The surface that this nanobody covered on its target, an Mtc1 family protein, was made of one helix, the end of a strand with the loop that follows it, and a second short helix near the end of the chain. It offered both greasy side chains to lean against and polar groups to hydrogen bond with.

The target sequence, which may be one domain of the protein, was: MATWTWRFEKSDGAETEPAVEPEEFTTQGDAESWLGEYWKPLLAGGAEQVRLFEDATEIYGPMSLKAAEEA

The starting nanobody was: EVQLLESGGGLVQPGGSLRLSCAASGFTSGYYAESWVRQAPGKGPEWVSGINTLFGKIYYADSVKGRFTISRDNSKNTLYLQMNSLRAEDTAVYYCARSVPDRDPRTTDADYRGQGTLVTVSS

The two are predicted to dock like this:
Amino acid sequence: MATWTWRFEKSDGAETEPAVEPEEFTTQGDAESWLGEYWKPLLAGGAEQVRLFEDATEIYGPMSLKAAEEA
Amino acid sequence: EVQLLESGGGLVQPGGSLRLSCAASGFTSGYYAESWVRQAPGKGPEWVSGINTLFGKIYYADSVKGRFTISRDNSKNTLYLQMNSLRAEDTAVYYCARSVPDRDPRTTDADYRGQGTLVTVSS
């Protein structure tokens, strides 16, 4: 059973500490639903982009939180 | 084995309405950047509308705002485009497109694209 996690970054790709406590998920959908709920406070707290991992494998990213807000 | 299949195109008079459907199959995730893109005869592709289902954001090109509405039925895994007040310049082949959620849905570039459905608006 894979563990799904988010990596939180500044726009240049440097890892940053998220303002919302990070979680581990058992499904991709749960990880994505969590981000959909918390992306605004994450952005306000300094995270600017995220990447999705299944265990050690990057599934997608970087996904800009700044671009999502600007829409 | 993933597939996107557009339907609902046809011939309609100016001022008329059509609803396009895009049925998706074979996809394993429930969150996507999804869009409608059209290509008129002799022109390049033009982005029309998009939705990022993870962030809950919906977008329209200026040329269709107020006339077109994008929506989804999650139980059918189907994307819709309701097109009202159609004009001759809306004549095009309409494609639905789907990408992972990190893509901006306001683009003509996509991971998956259907075969298209023809909309002809003729006076």

Residues are numbered sequentially along each chain, not by an antibody scheme. All structures were computed, and the effect of each swap was inferred from those predictions rather than measured.

At the start, the binder's CDR1 lay against the first helix, with S29 hydrogen bonded to target E32 and Y31 resting on target E32 and S33. In CDR2, L54 met target E32 and L35, F55 sat among target W39, M63, L65 and A68, K57 leaned on target W39, and Y59 reached target A71. In CDR3, V100, P101 and D102 gathered around target Y60. Each mutant was built from, and ranked against, the best sequence so far, called the working design. Swaps always name binder residues.

Once Y31W was in the sequence, predicted affinity was far lower. Tyrosine had lain against target E32 and S33 and hydrogen bonded to S33. Tryptophan is bulkier and has no hydroxyl, so it may have fitted this polar patch poorly, although the mutant could not be placed reliably on the target.

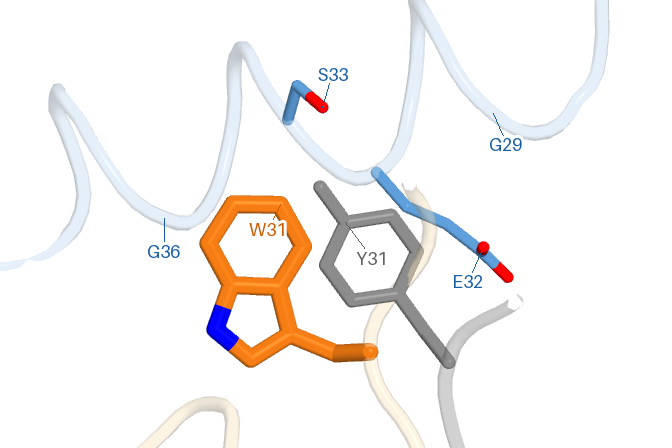
Y31W is shown beside target G29, E32, S33 and G36, with the old side chain in gray, the new one in orange and target residues in blue. In every panel, a dashed line is a polar contact in that particular model; a bond that most other predictions lack is treated as absent in the text.

S29N+Y59V probably impaired binding, and by a large predicted margin. Serine had hydrogen bonded to target E32, while tyrosine had touched target A71. Asparagine is longer than serine and valine much shorter than tyrosine, so either could have spoiled a contact, but no trustworthy complex emerged to show which.

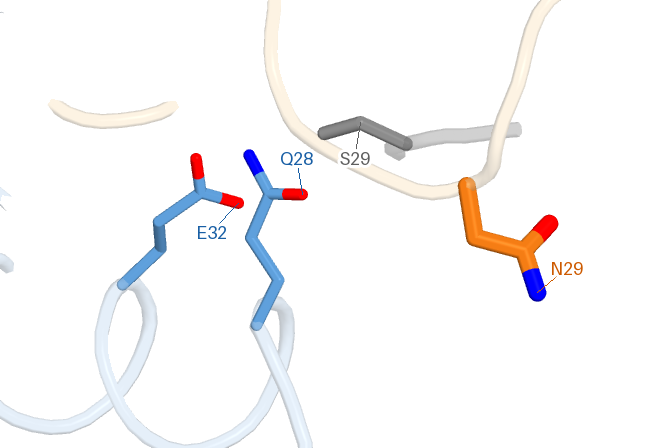
S29N is shown near target Q28 and E32, with the mutant laid onto the working design's pose.

Taken as a pair, S29F+F55I appeared to disfavor binding strongly in the prediction, which left the binder's position uncertain. A phenylalanine side chain cannot replace serine's hydrogen bond to target E32, and isoleucine offers less surface than the ring that had lain among target W39, M63, L65 and A68. This mutant could not separate those effects.

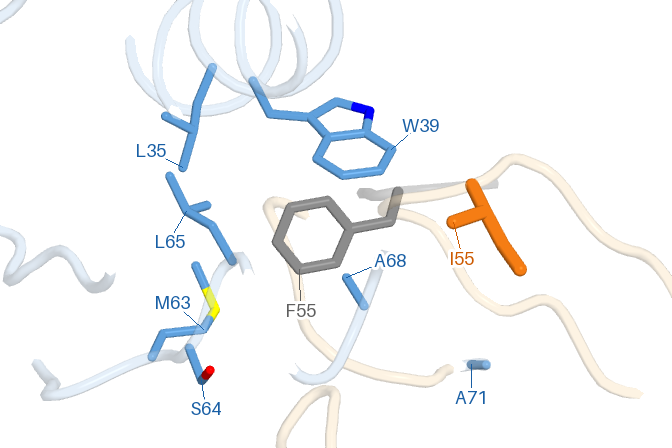
F55I is shown among target L35, W39, M63, L65 and A68.

The P101V+D102L mutant was predicted to bind the target far worse and gave no dependable arrangement. Proline had rested on target Y60, and aspartate had met target Y60, G61 and M63 while hydrogen bonding to the G61 backbone. The swaps removed both a ring that stiffens loops and a hydrogen bond acceptor, and either loss could have mattered.

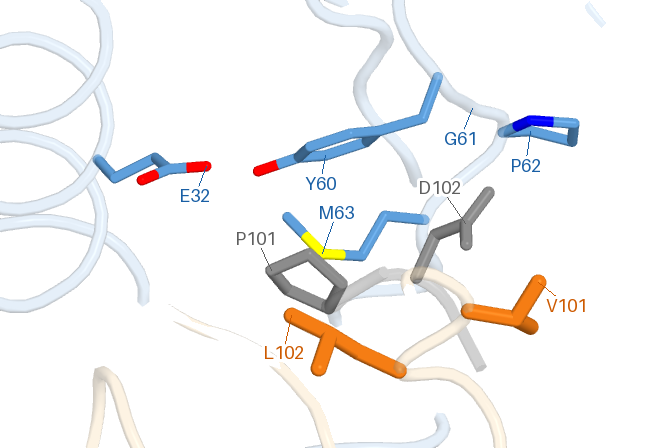
P101V+D102L is shown by target Y60, G61, P62 and M63, with the mutant superimposed on the working design's pose.

In the G30K mutant, the modelled interaction with the target was strengthened. Glycine had made no lasting contact, whereas lysine lay against target G29 and hydrogen bonded to target S33. A long chain with a polar tip plausibly suited this exposed helix. Binder R106 also gained a salt bridge to target E70, so the benefit may not have been wholly local. G30K entered the working design.

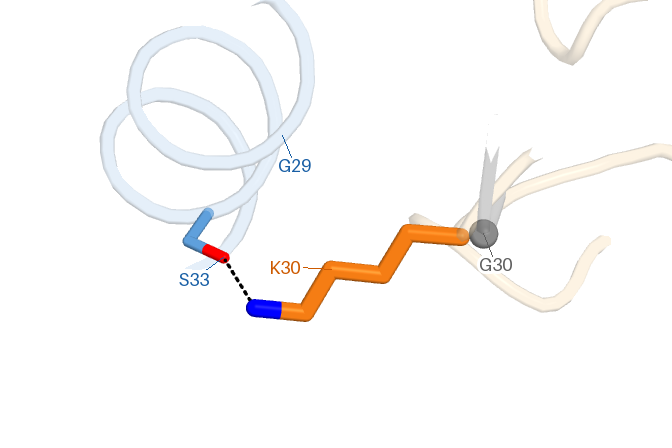
G30K is shown next to target G29 and S33.

Once D102V was introduced, expected affinity fell a long way, and the binder had no convincing placement. Here the aspartate was changed alone. Valine's side chain cannot accept a hydrogen bond from the backbone of target G61, which suggested that this site needed more than packing against target Y60 and M63.

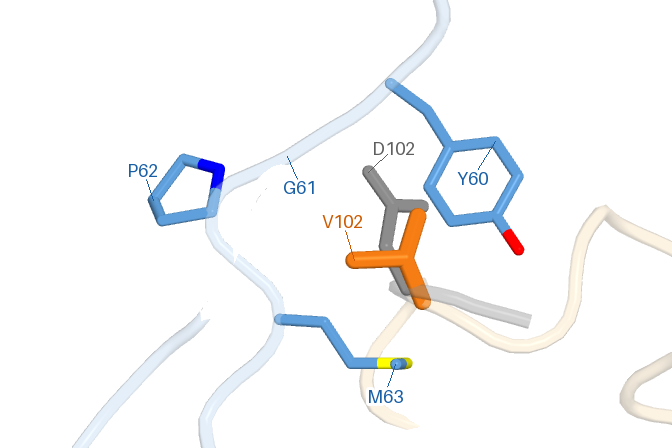
D102V is shown against target Y60, G61, P62 and M63.

F55L+K57V probably improved binding, according to the prediction. Leucine gave up the ring's contacts with target L65 and A68, but kept target W39 and M63 and added a backbone hydrogen bond with W39. Lysine had by then only grazed target W39, A68 and E69, while valine settled against W39, A68 and A71. Compact nonpolar side chains may have nested better around the tryptophan, though neither swap could be credited alone. Both were carried forward.

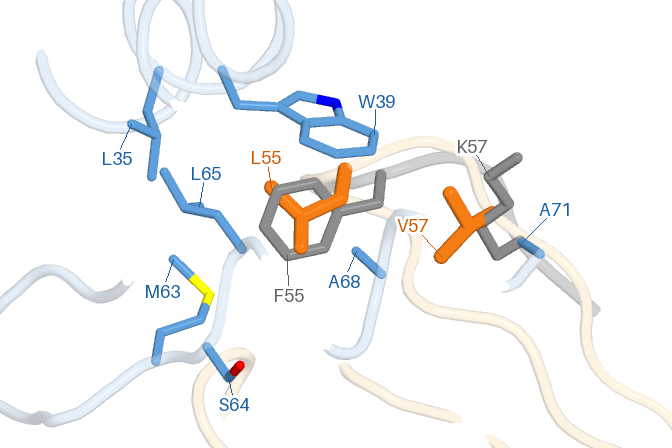
F55L+K57V is shown with target W39, M63, L65, A68 and A71.

Taken together, Y31L+D102P appeared to disfavor computed binding heavily. Leucine touched target E32 and L35 but lost tyrosine's packing and hydrogen bond at target S33. Proline kept only target M63, abandoning Y60 and G61. The binder shifted, forming new hydrogen bonds from S29 and K30 to target E32 and from L54 to target W39. Meanwhile binder L54 left target E32, and binder L55 lost its bond to W39 and its contact with M63. The new bonds evidently did not repay the losses.

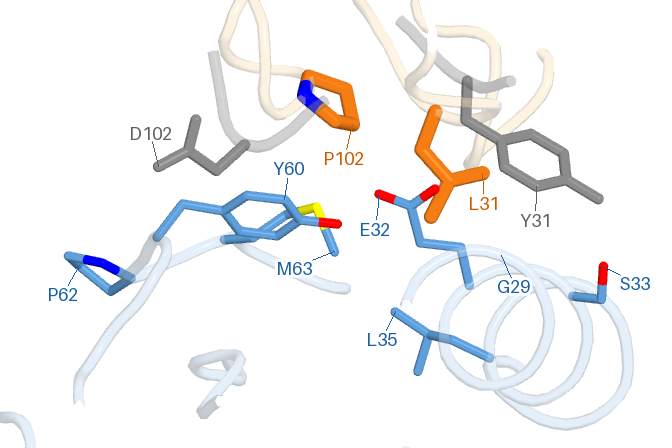
Y31L+D102P is shown with target E32, S33, L35, Y60 and M63.

The D102F mutant was expected to bind far worse, and no reliable complex was found. An aromatic ring might seem a natural partner for target Y60 and M63, but it cannot reproduce aspartate's hydrogen bond to target G61. With small and large hydrophobes both faring badly, lost polarity was a likelier cause than size.

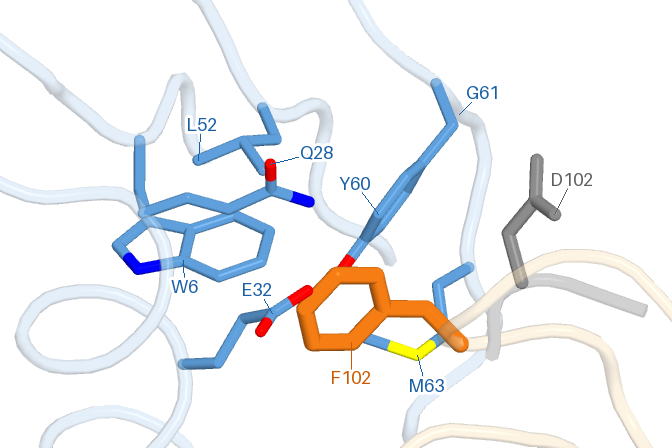
D102F is shown near target E32, Y60, G61 and M63, with the mutant laid onto the working design's pose.

In the I58L+D104W mutant, the predicted interaction was greatly weakened. Binder position 58 only brushed target A71 before and after, and position 104 traded a faint touch on target A67 for faint touches on S64 and A68. The larger changes lay elsewhere: binder D102 lost target Y60 and its bond to G61, and binder Y31 stopped packing against target S33. The bulky tryptophan may have displaced CDR3, at a cost that new contacts from binder L55 to target L35 and binder P101 to target M63 did not cover.

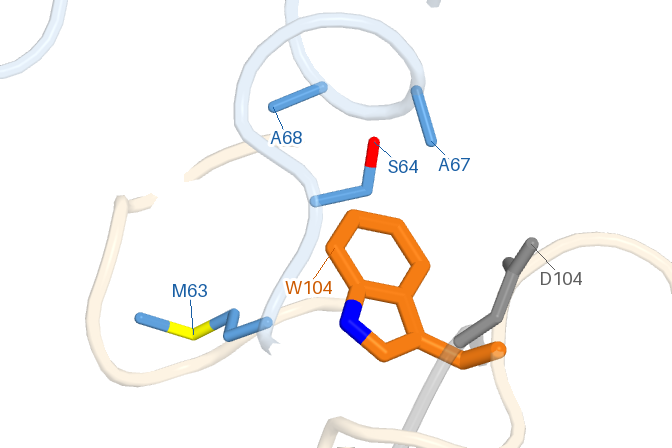
D104W is shown beside target M63, S64, A67 and A68.

Once L54I+L55I was in place, computed affinity was about unchanged. Position 54 still met target E32, L35 and M63. Position 55 kept target W39 and M63, losing the backbone hydrogen bond but reaching target A68. This greasy patch seemed tolerant of a change in branching, and the working design kept its leucines.

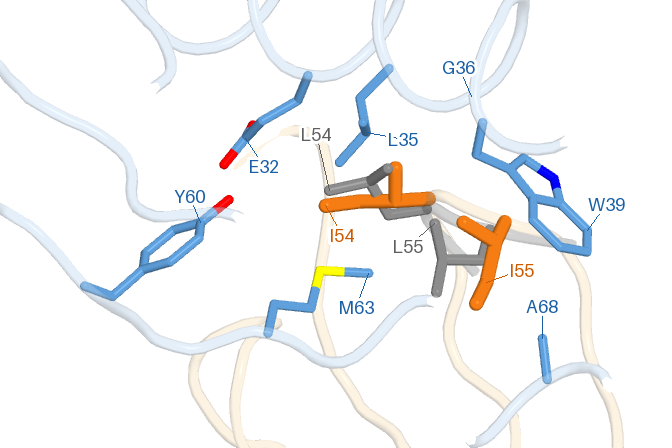
L54I+L55I is shown among target E32, L35, W39, M63 and A68.

Y31N+P101W probably impaired binding severely, the prediction offering no credible docking. Asparagine is polar but may have been too short to stand in for tyrosine at target E32 and S33, while tryptophan put a large side chain where proline had fitted against target Y60. Either could have been responsible.

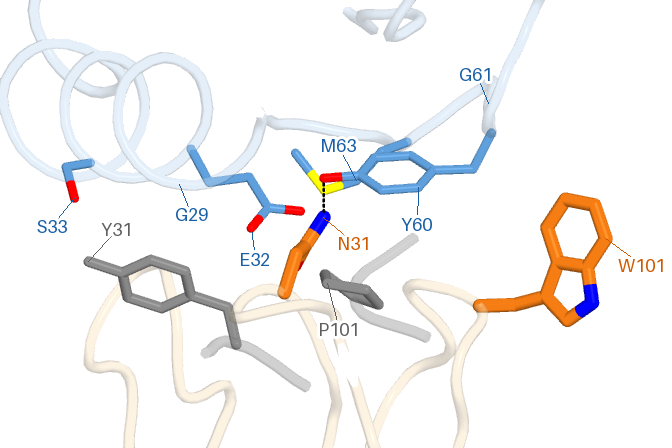
Y31N+P101W is shown with target E32, S33, Y60, G61 and M63.

Taken as a unit, I58V+V100R appeared to favor modelled binding. Position 58 remained at the fringe, just skimming target A71. Binder V100 no longer had a consistent contact in the working design, and arginine reached target Y60, although binder L54 lost target M63. Arginine often lies well against aromatic rings, making it the more plausible contributor, but it was not tested alone. Both swaps joined the working design.

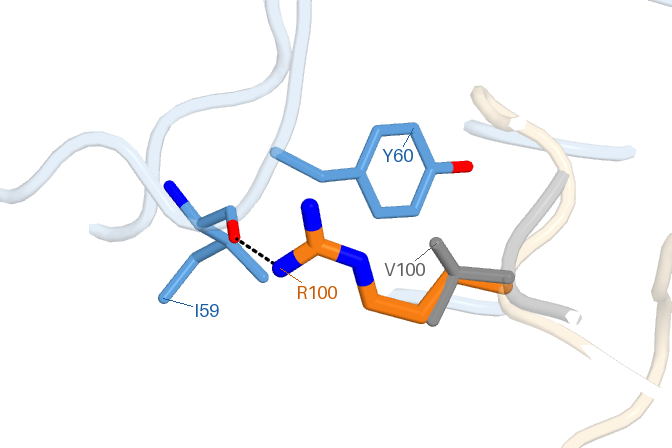
V100R is shown alongside target I59 and Y60.

The L55F+R106Y mutant was predicted to bind about as well. Phenylalanine added target L35, L65 and A68 to W39 and M63 but lacked leucine's backbone hydrogen bond, and tyrosine lost arginine's slight touch on target A67. Binder V57 moved from target W39 to A71, and binder Y59 packed against target A67 and bonded to its backbone. Gains and losses may have cancelled, and neither swap was kept.

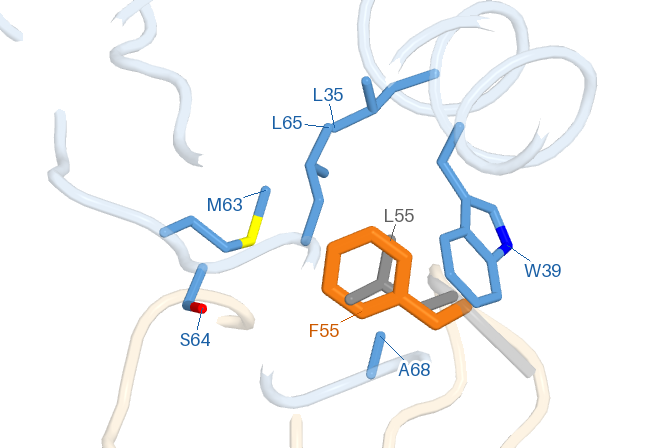
L55F is shown amid target L35, W39, M63, L65 and A68.

In the V57T mutant, the computed interaction was roughly preserved. Threonine has nearly the shape of valine, and it held target W39 while also meeting target A68. Shape seemed to count for more here than a purely nonpolar surface. Valine stayed in the working design.

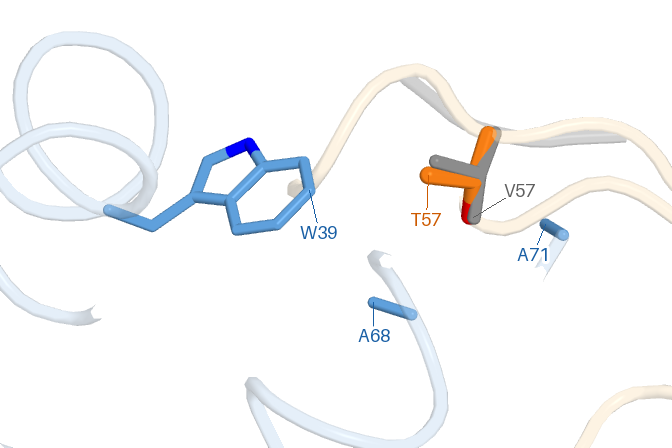
V57T is shown near target W39, A68 and A71.

Once Y59F+P101L was in the sequence, predicted affinity was lower. Phenylalanine kept target A71 and added A67, leucine kept target Y60 and added M63, and binder L54 gained target G36. However, binder K30 and Y31 lost their hydrogen bonds to target S33, and Y31 no longer rested on it. Extra packing had apparently come at the expense of CDR1, and the swaps were dropped.

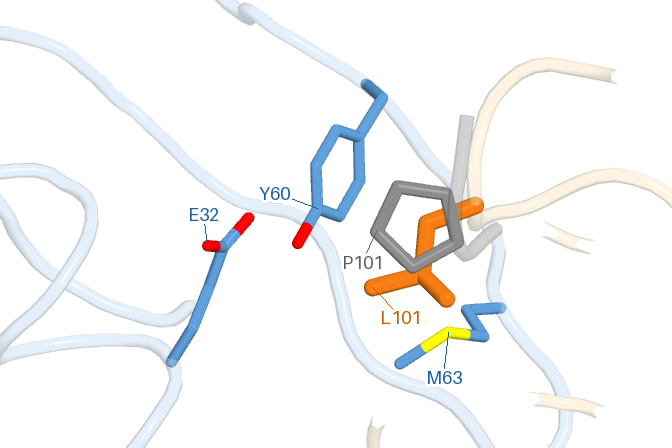
P101L is shown with target E32, Y60 and M63.

The best design overall carried G30K+F55L+K57V+I58V+V100R. It ranked far above the start, and its interface was predicted with confidence.

Its sequence was: EVQLLESGGGLVQPGGSLRLSCAASGFTSKYYAESWVRQAPGKGPEWVSGINTLLGVVYYADSVKGRFTISRDNSKNTLYLQMNSLRAEDTAVYYCARSRPDRDPRTTDADYRGQGTLVTVSS

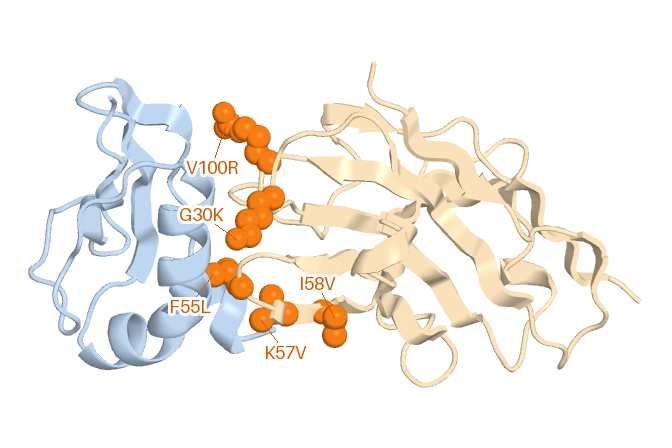
The whole final complex is shown with the target in pale blue, the binder in pale orange and side chains that differ from the start as orange spheres.

The predictions favored a binder with polar anchors in CDR1 and CDR3 and a hydrophobic patch in CDR2. The clearest preferences were aspartate at binder position 102, bonded to the backbone of target G61, and tyrosine at 31 with lysine at 30, both bonded to target S33. Binder positions 54 and 55 suited nonpolar side chains against target L35, W39 and M63, with some freedom of shape, and position 57 suited a small branched residue on W39. Binder R100 and P101 covered target Y60 and binder Y59 reached target A71, though these positions were only ever changed in paired swaps. The predictions argued against hydrophobic residues at 102, against replacing the tyrosine at 31 and, less certainly, against bulk at 29, 101 or 104. Above all, they disfavored extra packing that cost the binder its hold on target S33 or G61.